# Fitting a nanobody to a flavodoxin-like protein

A tryptophan on a helix is the landmark of this site, offering a broad aromatic surface among small, aliphatic and charged neighbours. It belongs to the target, a flavodoxin-like domain-containing protein from Ligilactobacillus. Every structure and binding outcome described here was computed rather than measured.

Target sequence: MSKSSKTLIVYFSFDDGANREVERLRREIEADIIKLEPVKPYPSEYTKRLAMIEWEFQQGKLPQIKTALPNLQKYREIYLGYPPVFGNRLPSIIHSFFSSFDLRGKTIIPFSEIVEEPLRATLCEMNELAQKYEVKLVNREV

Starting nanobody: DVQLQASGGGSVQAGGSLRLSCVASQNINNSFVLGWYRQVPGSQRERVALIAKDLTMYAGSVEGRFTISRDNAKNSIYLQMNNLKPEDSAVYYCRALDRRIYWGQGTQVTVSS

Modelled complex:
Amino acid sequence: MSKSSKTLIVYFSFDDGANREVERLRREIEADIIKLEPVKPYPSEYTKRLAMIEWEFQQGKLPQIKTALPNLQKYREIYLGYPPVFGNRLPSIIHSFFSSFDLRGKTIIPFSEIVEEPLRATLCEMNELAQKYEVKLVNREV
Amino acid sequence: DVQLQASGGGSVQAGGSLRLSCVASQNINNSFVLGWYRQVPGSQRERVALIAKDLTMYAGSVEGRFTISRDNAKNSIYLQMNNLKPEDSAVYYCRALDRRIYWGQGTQVTVSS
């Protein structure tokens, strides 16, 4: 029997509470789970949040991640959850994730943390990140 | 569909002031992110200021000199520009955002030293 690798779920959400889609996925694949949190939180009011998200895109400066991650050596596959932004963009903290941690050679499986928000339109940007950081991108419908 | 018309540009000497206005064709409300952008030829538009409800944000190059404001009853967005510098010369555009982006026509600001 092989126990040489584990699966990790890493996700970002603008909401603070429990995430229904992430909990469903964790039970299905029996993975460890980590929520990415920025040092500077987003406003809870929708219009202010939208303004801050757009401001981040225009600045070109990535948010800092507050969350401590464990040693990633034991994880070969990472399910990466996020809500699409403006229908086709990655949240800026996803870029921060790729730039802040050594993901080289790992498999990233993107998934939507929001039931109603498909990821298809974000995959162009995600493919660019995967190429830049030398990770394998696997598109799996979950 | 929202149409935006910007006005108030012109020529001014360095240190002077201008007030830009932008009128929307339909009711704008607190669900819109409103803003001013500027562009010099050959460059991409850069953001100058945004307003969302009571939240305002400014580019570092204009903070303390420019003030964005809104008057929902008049469907208007304003940019008060004080202590103008030659590097503020550009075409200024107003913009509204909800699920879509709506751009106004530009208004030229020229600041001479």

Numbering runs sequentially along each chain and follows no antibody scheme. Each variant was built from, and compared with, the best design so far, called the reference.

## S31->G/V33->I

In the binder's CDR1 loop, S31 grazed target T47, while V33 rested against target L50 and A51. With these replacements, the predicted hold of the binder on the target tightened, and both were carried forward.

G31 and I33 kept the same partners. Elsewhere, binder R47 gained a hydrogen bond to the backbone of target E54, and binder A52 and M57 reached target K48 and M52, respectively. Binder Y37 lost its hydrogen bond to target E54, and binder L97 left target L50. A larger aliphatic side chain near a flexible glycine may have reseated the interface.

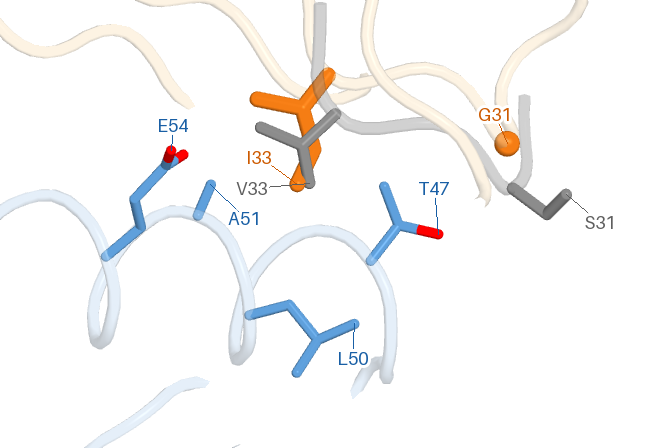
V33->I and S31->G beside target T47, L50, A51 and E54, with old side chains gray, new ones orange and target residues blue. Only one of the repeated predictions is pictured each time, with dashes for its possible hydrogen bonds; the description keeps to bonds found in a majority of the models.

## F32->L/D54->G/M57->T/Y58->F

Binder F32 and Y58 brushed target T47 and W55, respectively. In CDR2, D54 formed a salt bridge with target K48, and M57 covered target A51, M52 and W55. Honestly, this variant looked like a large step backward in the predictions.

It had no reliable docked position. Removing the carboxylate and shortening the methionine plausibly cost both charge pairing and packing.

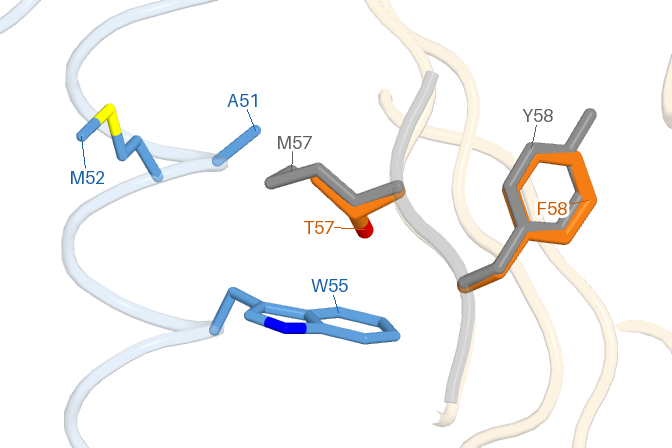
M57->T and Y58->F overlaid on the reference pose, near target A51, M52 and W55.

## K53->R/L55->V

Here two CDR2 replacements were examined. Binder K53 lay against target E45 and K48, forming a salt bridge with E45, and binder L55 leaned on target K48. Predicted binding was greatly diminished.

No dependable complex emerged. Arginine preserves the charge but changes its shape, while valine may be too short to reach the target lysine's hydrocarbon stem.

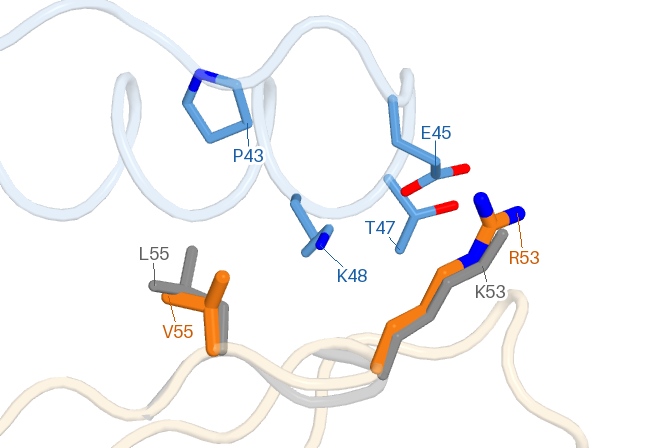
K53->R and L55->V overlaid on the reference pose, near target E45 and K48.

## L50->F/Y58->F

Binder L50 packed against target W55, which binder Y58 only skimmed. With phenylalanine at both positions, the modelled hold loosened sharply.

The binder's placement became uncertain. A rigid ring at position 50 might crowd the tryptophan, although loss of the tyrosine hydroxyl could also matter.

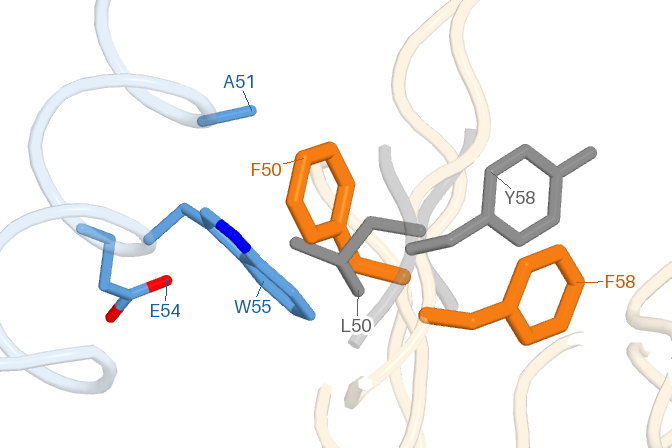
L50->F and Y58->F beside target A51, E54 and W55.

## G31->A/L50->V/L55->V/L97->Y

Binder L50 and L55 sat against target W55 and K48, respectively, while binder G31 and CDR3's L97 lightly touched target T47 and E54. The variant looked like a major predicted setback.

No convincing arrangement was found. Shortening both leucines may have left gaps against the helix.

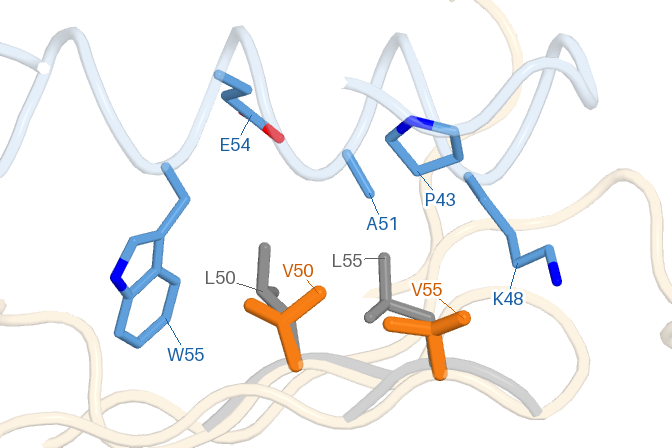
L55->V and L50->V overlaid on the reference pose, near target K48, A51 and W55.

## G31->F/K53->R

These replacements involved binder G31, at the edge of target T47, and binder K53, the salt-bridge partner of target E45. Computed binding was severely diminished.

The model gave no trustworthy contacts. A second loss involving arginine cast suspicion on it, but replacing glycine with a bulky ring could also have distorted CDR1.

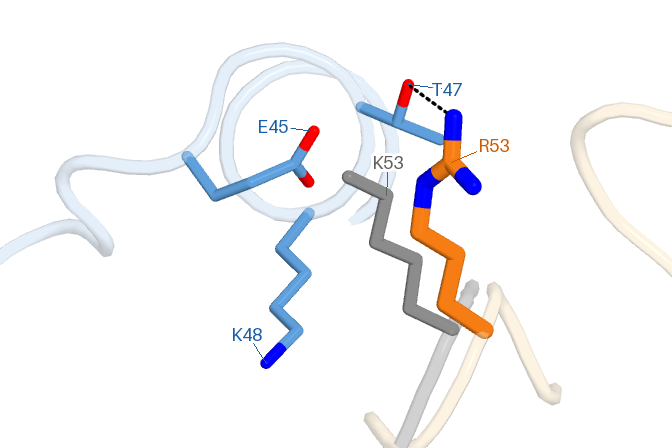
K53->R beside target E45, T47 and K48.

## K53->I/L97->F

Binder K53 paired with target E45 and lay along target K48, while binder L97 scarcely met target E54. With these replacements, the predicted hold tightened, making this variant the reference.

Binder I53 still packed against target E45 and K48, without the salt bridge, and binder F97 reached target F86. The positive charge was apparently dispensable. Either aliphatic packing or the new aromatic contact could explain the gain.

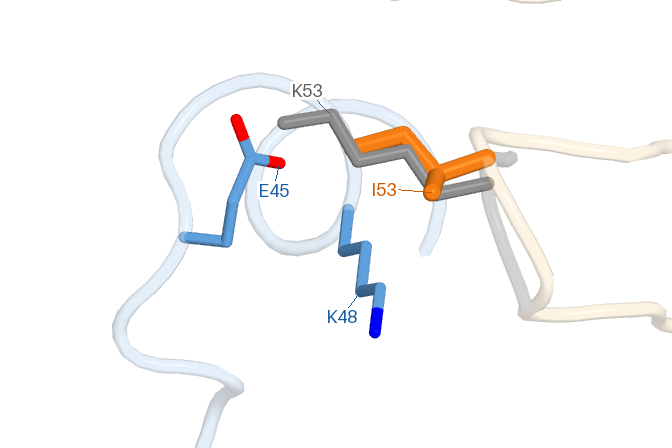
K53->I beside target E45 and K48.

## L50->T/R95->G

Binder L50 supported target W55, and R95 in CDR3 formed a salt bridge with target E54. Frankly, the prediction looked like a long step backward.

The binder could not be placed with confidence. Threonine offers less hydrophobic surface and glycine cannot pair charges, so either may have weakened an anchor.

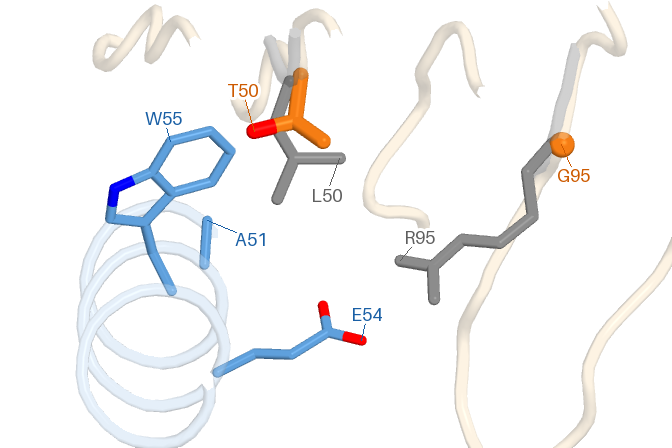
L50->T and R95->G overlaid on the reference pose, near target A51, E54 and W55.

## I53->A/D54->G/L55->K/F97->Y

Here the replacements fell on binder I53, D54 and L55, all contacting target K48, and on binder F97, which met target F86. Expected binding was much diminished.

No reliable pose remained. Probably the target lysine lost packing and its acidic partner while acquiring a repulsive neighbour.

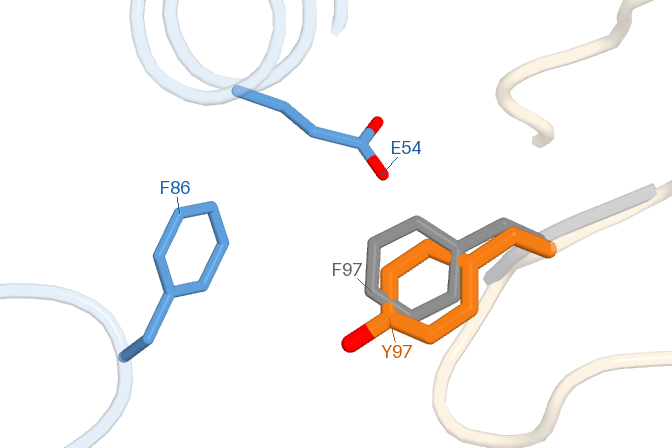
F97->Y overlaid on the reference pose, near target E54 and F86.

## N30->D/M57->F/F97->N/I101->E

Binder N30 made a backbone hydrogen bond to target T47, and binder M57 covered target A51, M52 and W55. In CDR3, F97 met target F86, while I101 had no steady partner. With these replacements, the modelled hold tightened, and all four entered the reference.

Binder D30 kept the backbone bond, and F57 kept the methionine's partners. Binder N97 gave up target F86 and merely brushed target E54, while binder E101 sat near that same negative charge. Phenylalanine may have fitted the hydrophobic patch well enough to outweigh these apparent costs, but its contribution was not isolated.

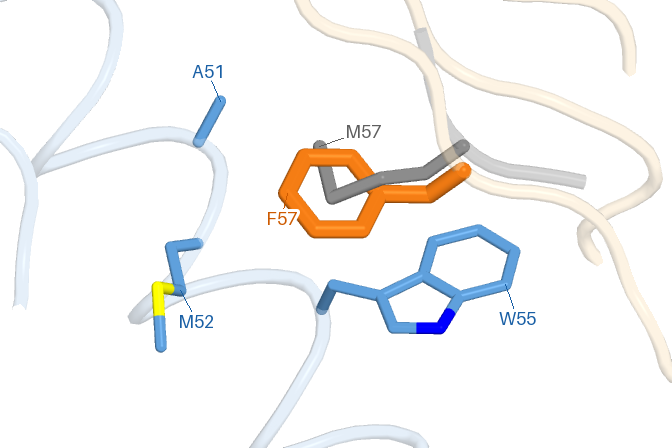
M57->F beside target A51, M52 and W55.

## D30->N/D98->R

Binder D30 made the backbone hydrogen bond to target T47, whereas D98 in CDR3 had no lasting target contact. Honestly, the variant looked like a wash in the predictions, and the reference stayed.

Binder N30 only grazed target T47, and binder R98 found no steady partner. Neither charge seemed important, unless opposing effects cancelled.

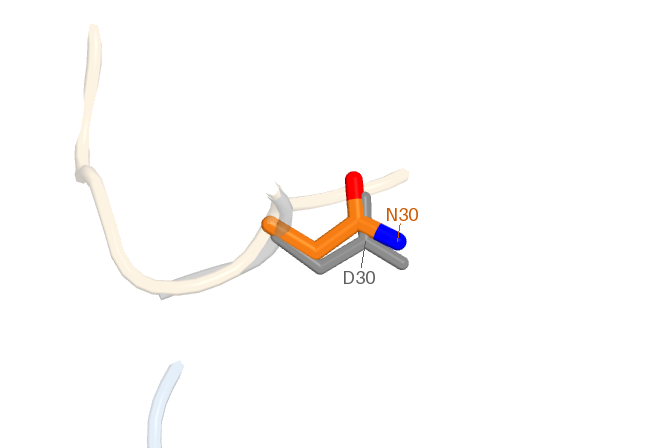
D30->N, with no target residue close enough to be drawn.

## A52->S/L55->Y

Here the affected binder residues were A52, tucked against target T47 and K48, and L55, also against K48. Predicted binding was strongly diminished.

The docking was too uncertain to read. Serine may have put a hydroxyl into a snug space, or tyrosine may have been too bulky.

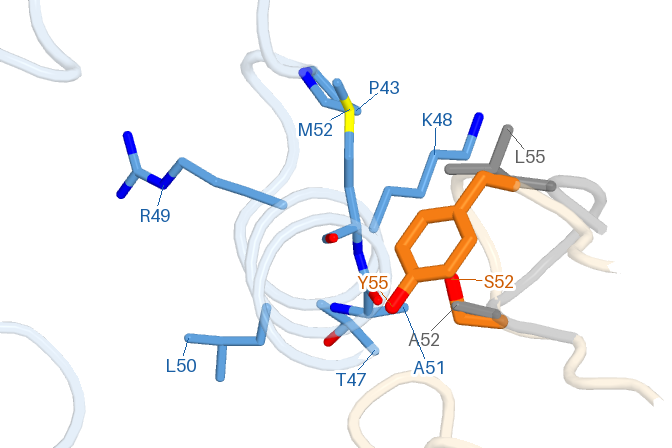
L55->Y and A52->S overlaid on the reference pose, near target T47, K48 and A51.

## L50->M/D54->N/L55->Y/Y58->F

Binder L50 and, marginally, Y58 touched target W55, while binder D54 and L55 engaged target K48. With these replacements, the computed hold loosened drastically.

No credible complex was obtained. Neutralizing the aspartate while reshaping both leucines may have disturbed too much of CDR2.

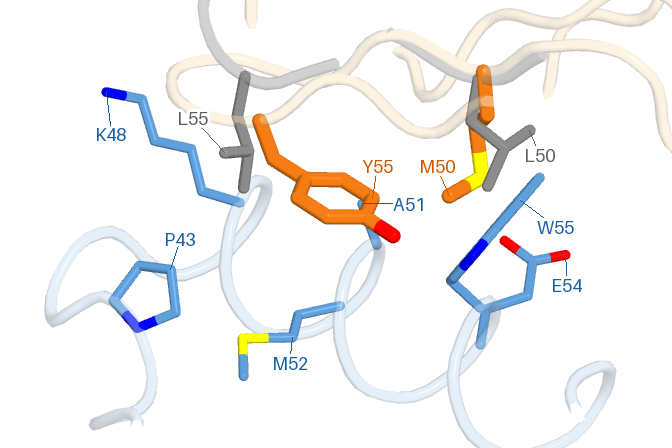
L55->Y and L50->M overlaid on the reference pose, near target K48, A51 and W55.

## G31->A/L55->F/F57->Y/N97->H

Binder G31 and N97 skimmed target T47 and E54, respectively. Binder L55 met target K48, and binder F57 covered target A51, M52 and W55. In the model, this looked like a substantial step backward.

Its contacts could not be assigned reliably. A ring at position 55 or a hydroxyl on the hydrophobic patch might have been responsible.

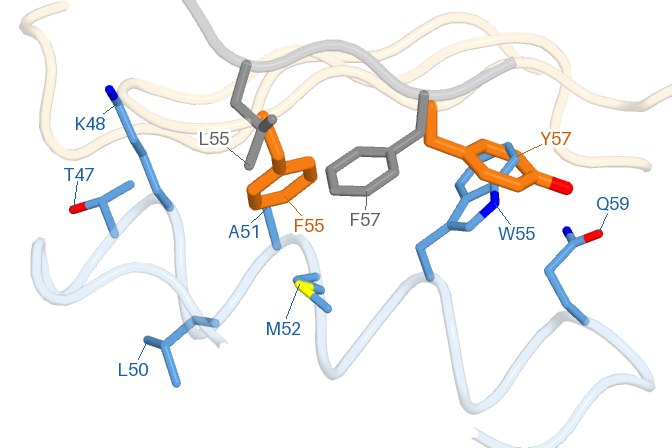
F57->Y and L55->F overlaid on the reference pose, near target K48, A51, M52 and W55.

## A52->Y/L55->F/F57->N/Y58->I

Here all the replacements lay in CDR2, where A52 and L55 bordered target K48, F57 covered the patch around target W55, and Y58 brushed that tryptophan. Expected binding was greatly diminished.

The binder found no convincing seat. Tyrosine probably overfilled the alanine's space, and asparagine would supply little hydrophobic cover.

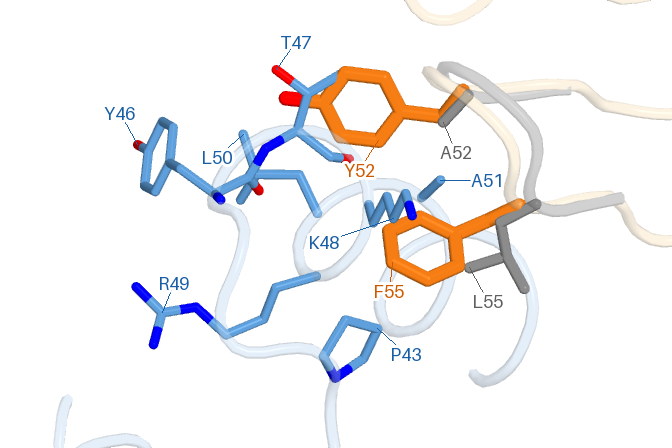
A52->Y and L55->F overlaid on the reference pose, near target T47, K48 and A51.

## G31->N/L50->I/I53->V/D54->N

Binder G31 grazed target T47, and binder L50 met target W55. Binder I53 spanned target E45 and K48, and binder D54 paired with that lysine. With these replacements, the predicted hold loosened, and the reference stood.

Binder N31 still grazed target T47, and binder I50 touched target A51 as well as W55. However, binder V53 lost target E45, and binder N54 offered target K48 a hydrogen bond in place of the salt bridge. These losses plausibly outweighed the added packing.

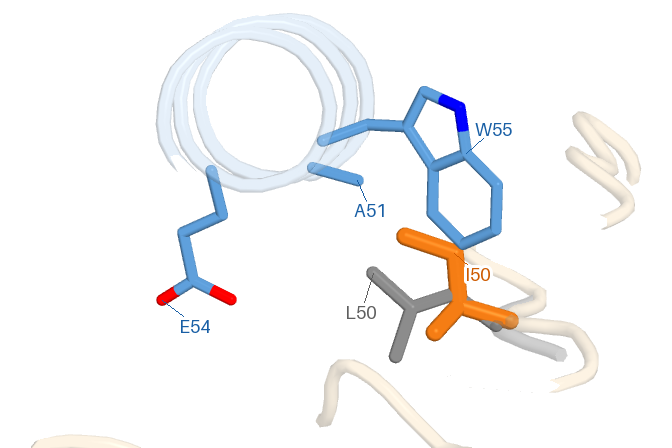
L50->I beside target A51, E54 and W55.

## The resulting design

The best design came from N30->D/M57->F/F97->N/I101->E, and also carried the earlier S31->G, V33->I and K53->I. Its predicted binding was far better than that of the start, with moderate confidence in the modelled interface.

Final sequence: DVQLQASGGGSVQAGGSLRLSCVASQNINDGFILGWYRQVPGSQRERVALIAIDLTFYAGSVEGRFTISRDNAKNSIYLQMNNLKPEDSAVYYCRANDRREYWGQGTQVTVSS

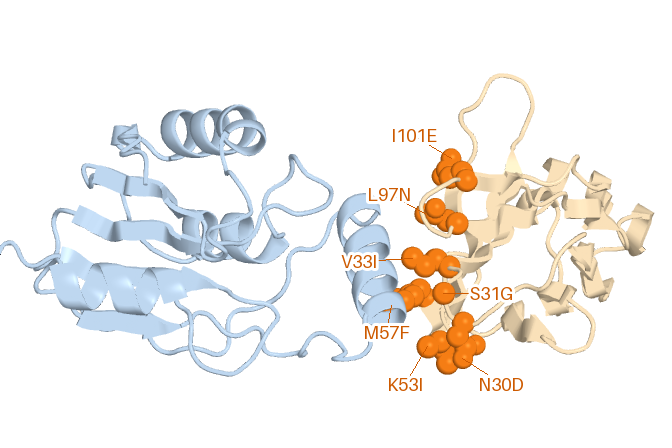
The whole final complex, with the target pale blue, the binder pale orange and side chains differing from the start as orange spheres.

## What this target wants

The predictions favored hydrophobic cover for the target helix: binder I33 against target L50 and A51, binder L50 and framework R47 against target W55, and binder F57 across target A51, M52 and W55. Around target K48, they favored a small alanine at binder position 52, isoleucine at 53 and leucine at 55. Salt bridges from binder D54 to target K48 and from binder R95 to target E54 persisted through every improvement. Glycine appeared to suit binder position 31, while positions 30, 97, 98 and 101 seemed more permissive.

The predictions disfavored every variant that replaced binder L50, A52, D54, L55, Y58 or R95, introduced arginine at 53, or put a hydroxyl or amide at 57. Because replacements always came in groups, none was individually shown to be responsible. The pattern nonetheless favors preserving the salt bridges and the close aliphatic fit of CDR2, while keeping the patch beside the target tryptophan under a nonpolar side chain.